The target is a DUF4440 domain-containing protein from unclassified Acidobacteriota.

Target sequence: MLTAKRAAVASTLLILGFITGLGARLPGQGKRDPTLEQLAREFAAAYTARDASKVAAFYADRAVVMPPDMPMVQGRENIEAYYLQGFAQSEGTLRLQPMESVIAGSSAYEAGTSSLVSVRGTGESAGKYVVVYERVRNEWKIVYDIFNNDPPVSR

Starting nanobody sequence: QVQLQQSGGGLVQAGGSLRLSCAASGRLSSRSAVGWFRQAPGKEREFVGGIVWSNGFTTYADSVRGRFTISRDDAKATVYLQMNSLKPEDTAVYYCATTPYEHVFRSSSYYDIWGQGTQVTVSS

Predicted structure:
């Protein structure tokens, strides 16, 4: 049986990862930093606009995206190409719901849940993410981004 | 194990057309993609375009968009590269390659099985 769940994986979520060297926190019990929440909103807007160049600009030059079921995507140029292809194969509004974010010096992280809400139908796919930021020339840039999908609701 | 056998190619005048074929001798999984690359003498190998096997999604390099079309024949396990409005700068050895992932990578390093290459020469 060639049961592939790839379509859901490839089309759902392209999201952020974190550095955990700032000390562990229980999920859903940390504070949310307003600066990082604003960055998440801006990322989601660029993603929803399907502007691969703007989405890629959130990443550092040597950033790494870790999508489910495929190799890591390394470097901003490859990340932009990754989003270009993803946008051509999916549709919908990306929503990010940060659970926790922490800034510690020049490093930061955010963990949360995500959804991609279809504009053509009533469908919604859900997932979760961790994103790690570093301060680069006075801007927060993503250095690691890991995400994966929740299983679909039983159909 | 999959092997790729290429065919087509040759000499054509500028403005002409050619169709390249890339036939798999084994089963391509629905989790694979096929990429086309080309390499001109003295230049690095460059991405031309590719197709995701499971859903038929295609993508192209800017230099060929609108002139080249990639299609597939599931029954023959074959991918085609239709090249129209050919220019002298399209002269190169063309390679097809597969990756086990459902994504067309632009970097050749993600492809582990390669066809033997097919020369395309476009005269002015």
């Amino acid at each position: 049986m060639l049961t592939a769940k790839r379509a859901a994986v490839a089309s759902t979520l392209l999201i952020l990862g974190f550095i955990t060297g700032l000390g562990a926190r229980l999920p859903g019990q940390g504070k949310r930093d307003p600066t990082l929440e604003q960055l998440a909103r801006e990322f989601a807007a660029a993603y929803t606009a399907r502007d691969a160049s703007k989405v890629a600009a959130f990443y550092a030059d040597r950033a790494v995206v870790m999508p489910p079921d495929m190799p890591m995507v390394q470097g901003r140029e490859n990340i932009e190409a990754y989003y270009l292809q993803g946008f051509a194969q999916s549709e919908g509004t990306l929503r990010l719901q940060p659970m926790e974010s922490v800034i510690a010096g020049s490093s930061a992280y955010e963990a949360g849940t995500s959804s991609l809400v279809s504009v053509r139908g009533t469908g919604e796919s859900a997932g979760k993410y961790v994103v790690v930021y570093e301060r680069v020339r006075n801007e927060w840039k993503i250095v690691y981004d890991i995400f994966n999908n929740d299983p679909p609701v039983s159909r | 194990q999959v092997q790729l056998q290429q065919s087509g190619g040759g000499l054509v005048q500028a403005g002409g057309s050619l169709r390249l074929s890339c036939a798999a001798s084994g089963r391509l999984s629905s989790r694979s993609a096929v990429g086309w690359f080309r390499q001109a003498p003295g230049k690095e190998r460059e991405f031309v375009g590719g197709i995701v096997w499971s859903n038929g999604f295609t993508t192209y390099a800017d230099s060929v968009r609108g002139r080249f079309t990639i299609s597939r024949d599931d029954a023959k396990a074959t991918v085609y590269l239709q090249m129209n409005s050919l220019k002298p700068e399209d002269t190169a050895v063309y390679y097809c390659a597969t990756t086990p992932y459902e994504h067309v990578f632009r970097s050749s390093s993600y492809y582990d099985i390669w066809g033997q290459g097919t020369q395309v020469t476009v005269s002015s």

All structures and outcomes here are computed predictions, and none has been tested by experiment.

## Step 1: position 52

The first mutation is valine 52 to isoleucine in the binder's CDR2 (numbering is sequential along each chain). Val52 only grazes the target's Gln85 and Gln89.

Our model suggests that this mutation hinders recognition of the target. The variant has no reliable pose, so contacts cannot explain the loss, though the extra carbon may fit poorly. The starting design remains the parent sequence.

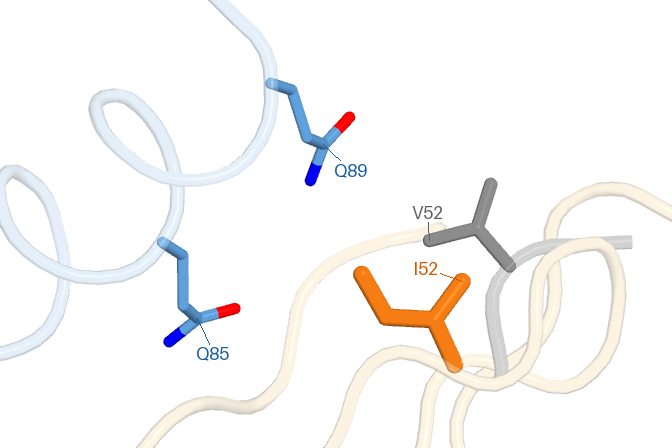
Valine 52 to isoleucine beside target Gln85 and Gln89, with the old side chain gray, the new one orange and target residues blue. Here and below, any dashes link polar atoms that lie close in one sampled model; a bond that most other predictions lack is treated as absent in the text.

## Step 2: positions 30 and 54

This step changes serine 30 to aspartate in CDR1 and serine 54 to alanine in CDR2. Neither serine keeps steady contact with the target.

Carrying both mutations, the binder is predicted to attach about as firmly as before. The new residues also make no lasting contact, which probably explains the indifference. Neither is kept.

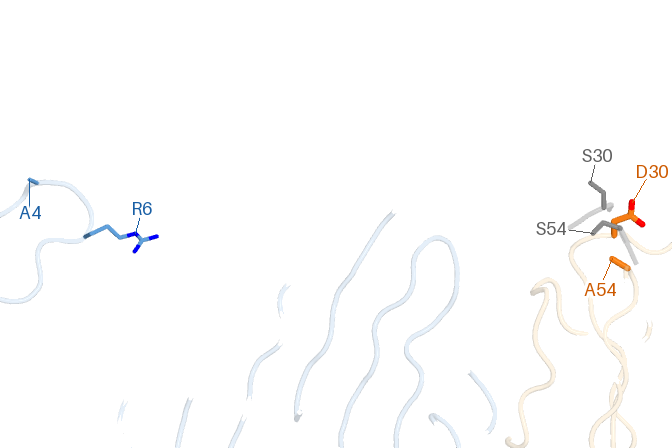
Serine 30 to aspartate and serine 54 to alanine, with target Ala4 and Arg6.

## Step 3: position 106

Arg106, in the binder's CDR3, just brushes Ala81 on a target helix. Consider arginine 106 to valine, which improves predicted binding.

Val106 packs against target Asn78 and Ala81. The pose shifts, and binder Tyr110 gains a hydrogen bond to the backbone of target Gln74. A compact, nonpolar side chain probably sits against this helix more easily than a long, charged one. The variant becomes the parent sequence.

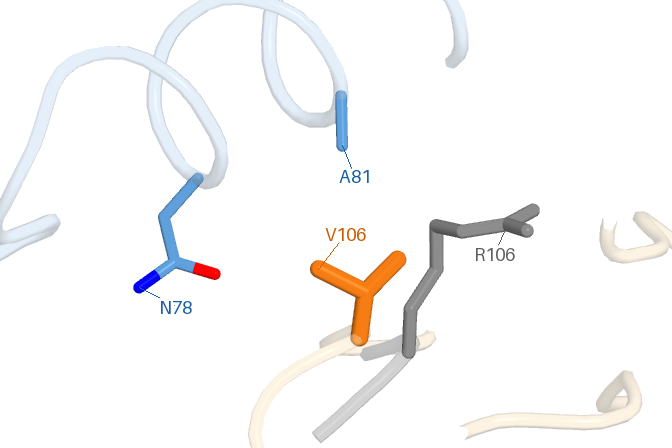
Arginine 106 to valine, with target Asn78 and Ala81.

## Step 4: positions 103 and 110

The mutations are histidine 103 to threonine and tyrosine 110 to valine, both in CDR3. His103 rests against target Met70, Tyr82 and Gln85. Tyr110 lies on Pro71 in a target loop and hydrogen-bonds to that loop's backbone at Met72 and Gln74.

When you put both into the binder, predicted affinity falls sharply, and no dependable pose emerges. Both replacements are shorter, and valine has no hydroxyl, so either could be responsible. The parent sequence stays.

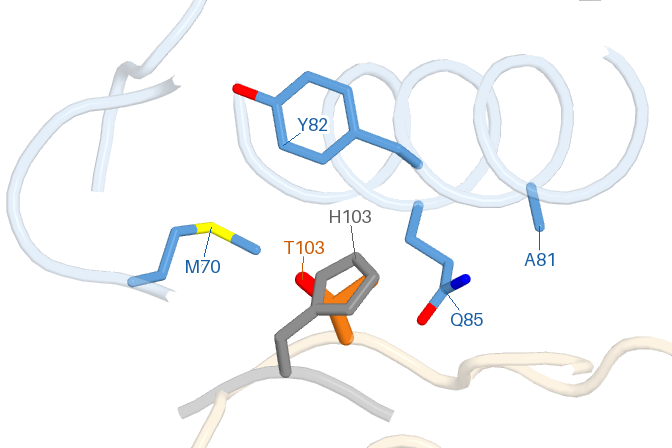
Histidine 103 to threonine, with target Met70, Ala81, Tyr82 and Gln85.

## Step 5: positions 31 and 99

Next come arginine 31 to lysine in CDR1 and threonine 99 to glycine in CDR3. Neither original residue consistently touches the target.

Once these mutations are in, the binder is expected to bind far more loosely, and they are dropped. The model cannot place the variant with confidence. Contacts do not explain this, although either original residue may support the shape of the binding loops.

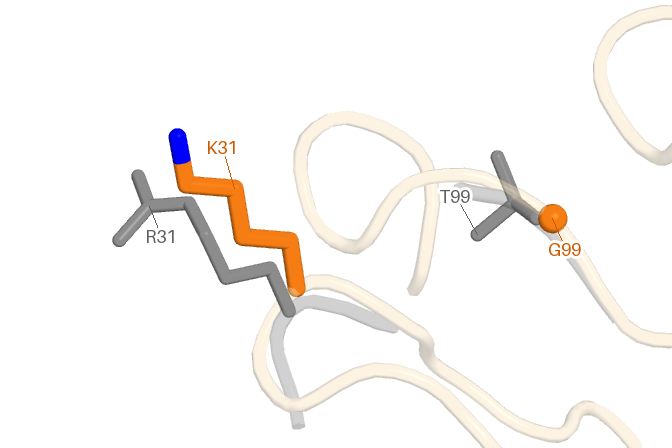
Arginine 31 to lysine and threonine 99 to glycine, overlaid on the parent's pose, with no target residue near enough to draw.

## Step 6: position 55

This step changes asparagine 55 to threonine in CDR2. In the current pose, Asn55 makes only glancing contact with target Gln89.

Our model suggests that recognition is essentially unaffected. Thr55 meets Gln89 just as lightly. Hydrogen bonds appear from binder His103 to target Gln85 and from the backbone of binder Ser107 to target Asn78, without evident benefit. The parent sequence keeps Asn55.

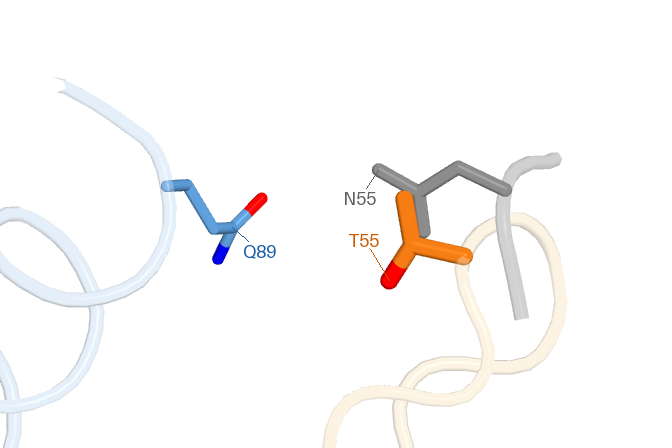
Asparagine 55 to threonine, with target Gln89.

## Step 7: position 103

Histidine 103 to phenylalanine replaces the binder ring that lies against target Met70, Tyr82 and Gln85.

With this mutation, the binder is predicted to attach with about equal firmness. Phe103 touches the same three residues, suggesting that filling this partly hydrophobic site matters more than having histidine's nitrogens. The parent sequence is unchanged.

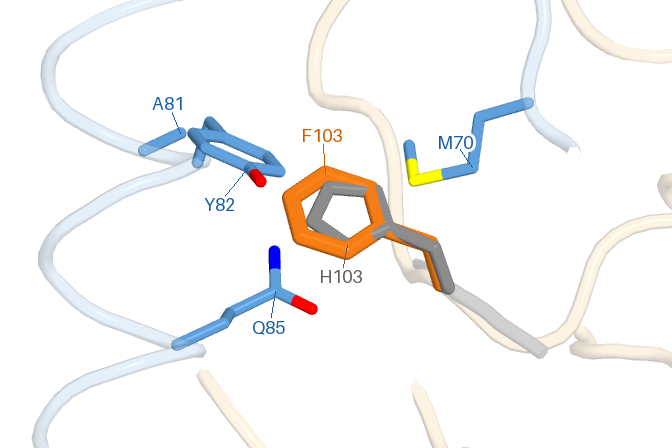
Histidine 103 to phenylalanine, with target Met70, Ala81, Tyr82 and Gln85.

## Step 8: positions 103 and 110

Binder His103 contacts target Met70, Tyr82 and Gln85, while binder Tyr110 holds the target loop at Pro71, Met72 and Gln74. Consider histidine 103 to isoleucine with tyrosine 110 to isoleucine, a pair that greatly worsens predicted binding.

No trustworthy pose results. An isoleucine side chain cannot reproduce tyrosine's hydrogen bonds, a plausible cause, but this step does not separate the two mutations. The pair is discarded.

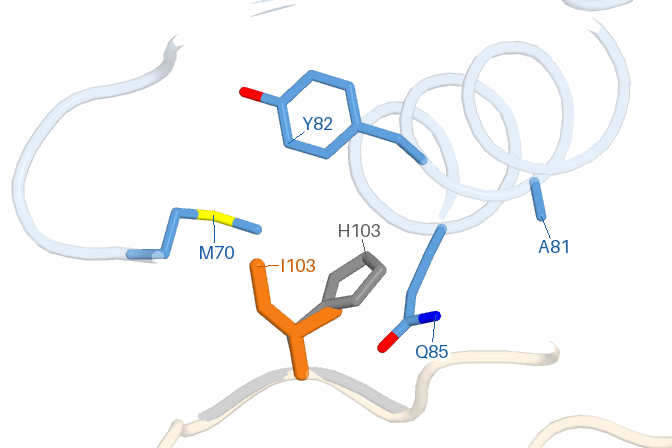
Histidine 103 to isoleucine, overlaid on the parent's pose, with target Met70, Ala81, Tyr82 and Gln85.

## Step 9: positions 107 and 110

The mutations are serine 107 to glycine and tyrosine 110 to phenylalanine. Ser107 grazes target Asn78, and Tyr110 covers target Pro71 while bonding to the neighboring backbone.

When both go into the binder, computed affinity drops steeply and the pose becomes uncertain. Phenylalanine keeps the ring but lacks the hydroxyl, which hints that the hydrogen bonds matter. Glycine could also loosen CDR3. Neither is carried forward.

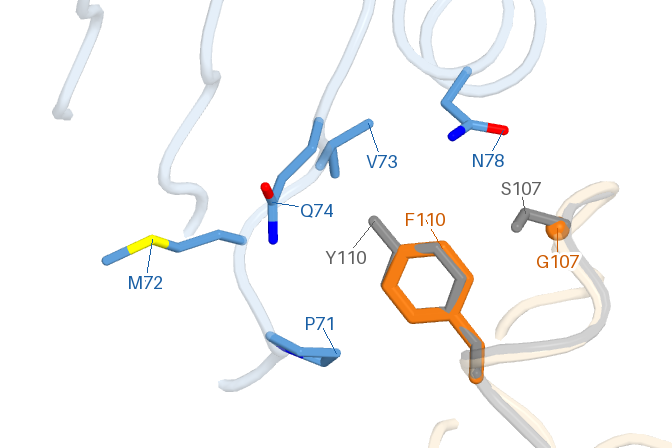
Tyrosine 110 to phenylalanine and serine 107 to glycine, overlaid on the parent's pose, with target Pro71 through Gln74 and Asn78.

## Step 10: positions 57 and 103

This step pairs phenylalanine 57 to leucine in CDR2 with histidine 103 to tyrosine. Phe57 lies across target Gln85, Ala88 and Gln89, and His103 meets target Met70, Tyr82 and Gln85.

Once both changes are made, the modelled binder holds the target more loosely. Leu57 retains only Ala88. Tyr103 keeps histidine's partners and adds hydrogen bonds to the target backbone at Asn78 and Tyr82. Lost packing at 57 or tyrosine's bulk may outweigh those bonds. The parent sequence stands.

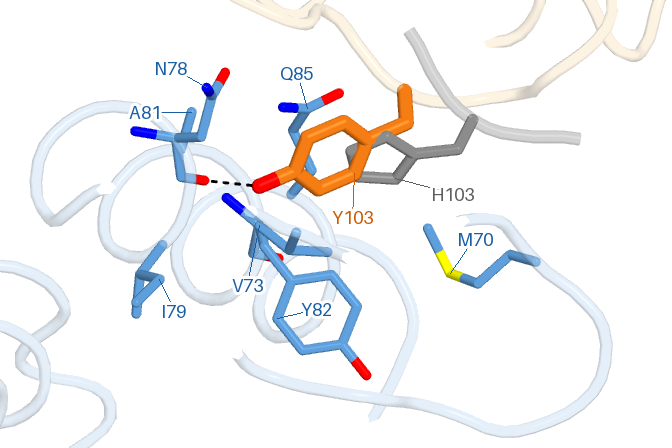
Histidine 103 to tyrosine, with target residues including Met70, Asn78, Tyr82 and Gln85.

## Step 11: positions 105 and 110

Here CDR3 takes phenylalanine 105 to isoleucine and tyrosine 110 to serine. Phe105 sits against target Met70 and Pro71. Tyr110 shares Pro71 and bonds to the backbone of target Met72 and Gln74.

Our model suggests that the pair severely hinders recognition. It finds no convincing pose, perhaps because two rings covering the target loop disappear at once. The parent sequence keeps both rings.

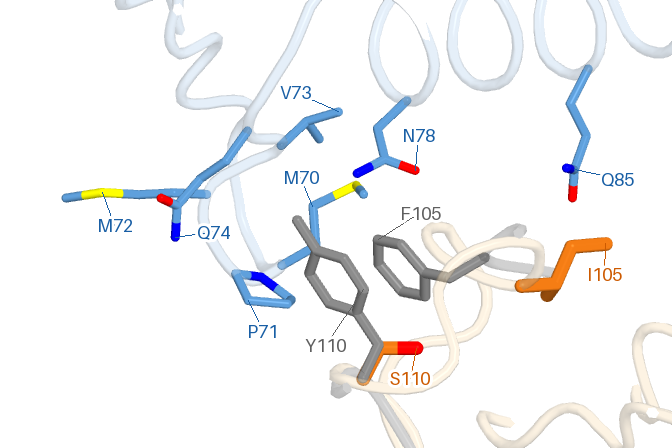
Tyrosine 110 to serine and phenylalanine 105 to isoleucine, overlaid on the parent's pose, with target residues including Met70 through Gln74.

## Step 12: positions 57 and 110

The mutations are phenylalanine 57 to aspartate and tyrosine 110 to methionine. Phe57 covers target Gln85, Ala88 and Gln89, while Tyr110 engages target Pro71, Met72 and Gln74.

Carrying these, the binder is expected to attach much less firmly, and its placement is unresolved. Aspartate brings charge to a packing site, and methionine lacks tyrosine's ring and hydroxyl, so both may contribute. Neither is kept.

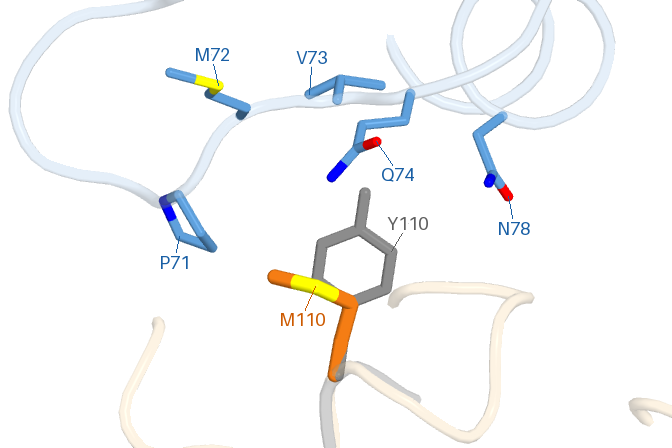
Tyrosine 110 to methionine, overlaid on the parent's pose, with target Pro71 through Gln74 and Asn78.

## Step 13: positions 103 and 107

Binder His103 packs against target Met70, Tyr82 and Gln85, and binder Ser107 scarcely reaches target Asn78. Consider histidine 103 to isoleucine with serine 107 to threonine, which together greatly improve predicted binding.

Ile103 contacts Met70 and Tyr82, and Thr107 hydrogen-bonds to Asn78. Binder Phe105 leaves target Met70 for Val73 and Asn78, while binder Tyr110 loses its packing against target Pro71. Isoleucine may suit the hydrophobic site, and threonine's branch may orient its hydroxyl, but neither effect is isolated.

This variant becomes the parent sequence. Its tolerance of Ile103 points to the loss of Tyr110 as the likelier problem in step 8.

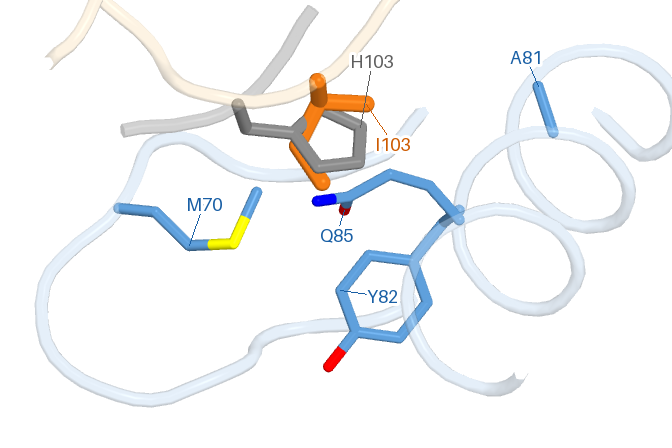
Histidine 103 to isoleucine, with target Met70, Ala81, Tyr82 and Gln85.

## Step 14: positions 101 and 105

This step changes tyrosine 101 to aspartate and phenylalanine 105 to asparagine in CDR3. Tyr101 leans on target Pro71, and Phe105 on target Val73 and Asn78.

When you put these into the binder, predicted affinity falls a long way, leaving no reliable pose. Small polar side chains probably cannot replace rings against proline and valine, though each mutation's share is unknown. The parent sequence stays.

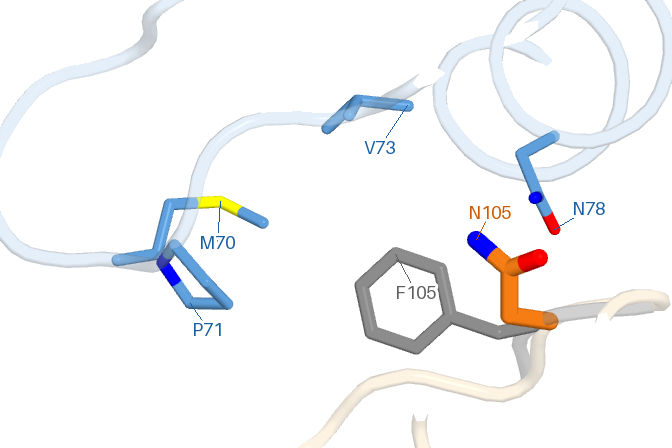
Phenylalanine 105 to asparagine, overlaid on the parent's pose, with target Met70, Pro71, Val73 and Asn78.

## Step 15: positions 57 and 103

The mutations are phenylalanine 57 to leucine and isoleucine 103 to leucine. Phe57 now contacts target Leu84, Gln85 and Ala88, and Ile103 contacts target Met70 and Tyr82.

Once both leucines are in place, the binder is predicted to bind more tightly, and this becomes the parent sequence. Leu57 lies along target Gln85, Ala88 and Gln89, and Leu103 reaches Gln85 as well as Met70 and Tyr82. Binder Tyr110 regains target Pro71, while binder Phe105 loses target Val73.

Leucine's branching may fit better at 103, but the gain belongs to the pair. Leu57 packs more fully than in step 10, suggesting that its fit depends on CDR3.

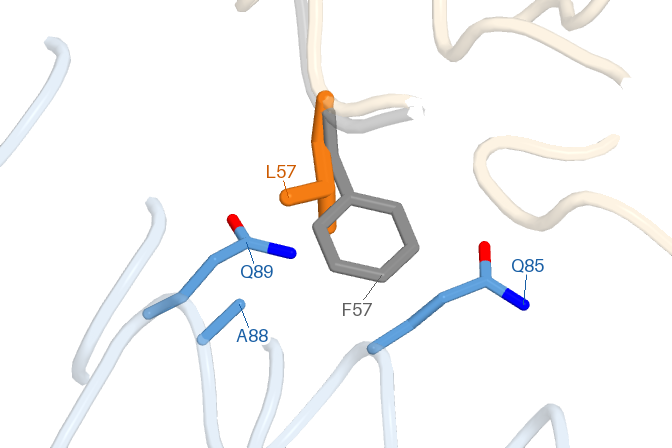
Phenylalanine 57 to leucine, with the old binder overlaid on the new pose beside target Gln85, Ala88 and Gln89.

## Step 16: positions 103 and 104

Next are leucine 103 to histidine and valine 104 to isoleucine. Leu103 touches target Met70, Tyr82 and Gln85, and the backbone of Val104 hydrogen-bonds to that same Gln85.

Our model suggests that the pair leaves recognition about the same. His103 keeps those contacts and bonds to Gln85, while Ile104 keeps the backbone bond and adds packing there. Binder Leu57 and Tyr110 lose packing against target Ala88 and Pro71 respectively, so gains and losses may cancel. The parent sequence is retained.

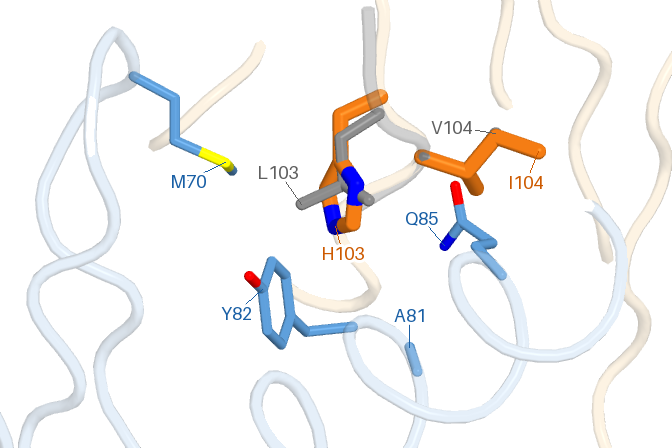
Leucine 103 to histidine and valine 104 to isoleucine, with target Met70, Ala81, Tyr82 and Gln85.

## Step 17: positions 59 and 103

This step combines threonine 59 to asparagine in CDR2 with leucine 103 to isoleucine. Thr59 skims target Leu84 and Gln85, and Leu103 rests on target Met70, Tyr82 and Gln85.

Carrying both, the binder is predicted to attach less firmly, so neither is kept. Asn59 grazes target Ala81, which Ile103 adds to leucine's contacts. Other contacts appear, including a hydrogen bond from binder Glu102 to target Gln89. However, binder Asn55 and Val104 lose their bonds to target Gln89 and Gln85, and binder Val106 stops packing against target Asn78. These losses may outweigh the gains, and either mutation could cause them.

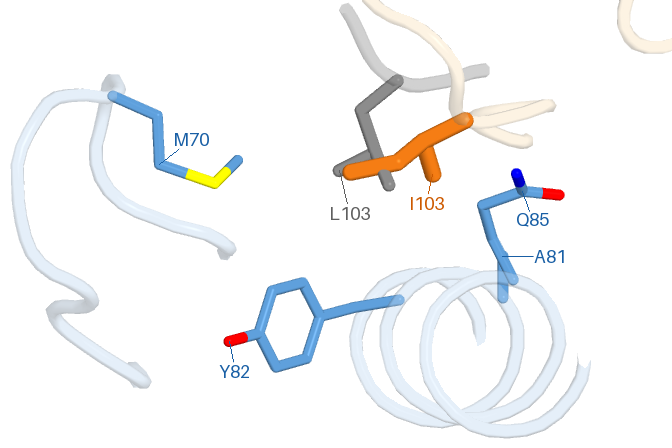
Leucine 103 to isoleucine, with target Met70, Ala81, Tyr82 and Gln85.

## The resulting design

The best design comes from step 15 and differs from the start by Leu57, Leu103, Val106 and Thr107. Its predicted binding is far better, and its interface is modelled with confidence.

Final sequence: QVQLQQSGGGLVQAGGSLRLSCAASGRLSSRSAVGWFRQAPGKEREFVGGIVWSNGLTTYADSVRGRFTISRDDAKATVYLQMNSLKPEDTAVYYCATTPYELVFVTSSYYDIWGQGTQVTVSS

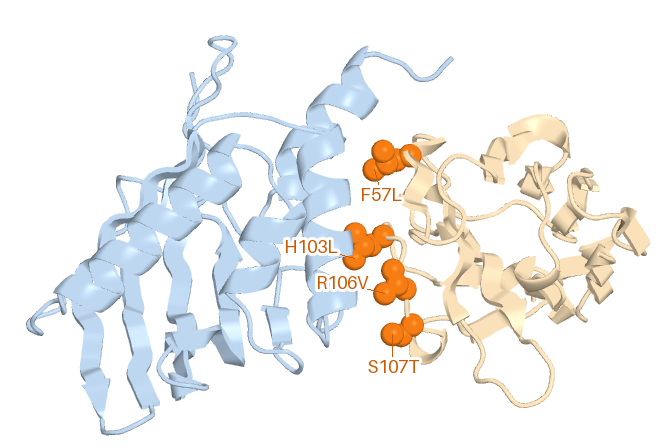
The whole final complex, with the target pale blue, the binder pale orange and side chains that differ from the start as orange spheres.

The predictions favor a binder whose CDR3 spans the target's Met70 to Gln74 loop and the adjacent helix. Near target Asn78, they favor a compact nonpolar residue at binder position 106, the only gain traced to a single mutation, and a hydrogen-bonding threonine at 107. Position 103 needs to fill the space against target Met70 and Tyr82. Leucine does so in the best design, while isoleucine, histidine and phenylalanine also fit in some backgrounds. Further along the helix, binder Leu57 supplies nonpolar packing, and the binder's Val104 backbone and Asn55 hydrogen-bond to target Gln85 and Gln89 respectively.

Around target Pro71, the predictions favor keeping the binder's aromatic Tyr101, Phe105 and especially Tyr110, which also bonds to the loop backbone. Every variant that replaces one of them fares far worse, although each carries two mutations. The predictions also argue against isoleucine at 52, against assuming that loop residues outside the interface are free to change, and against counting on extra hydrogen bonds when packing is lost elsewhere.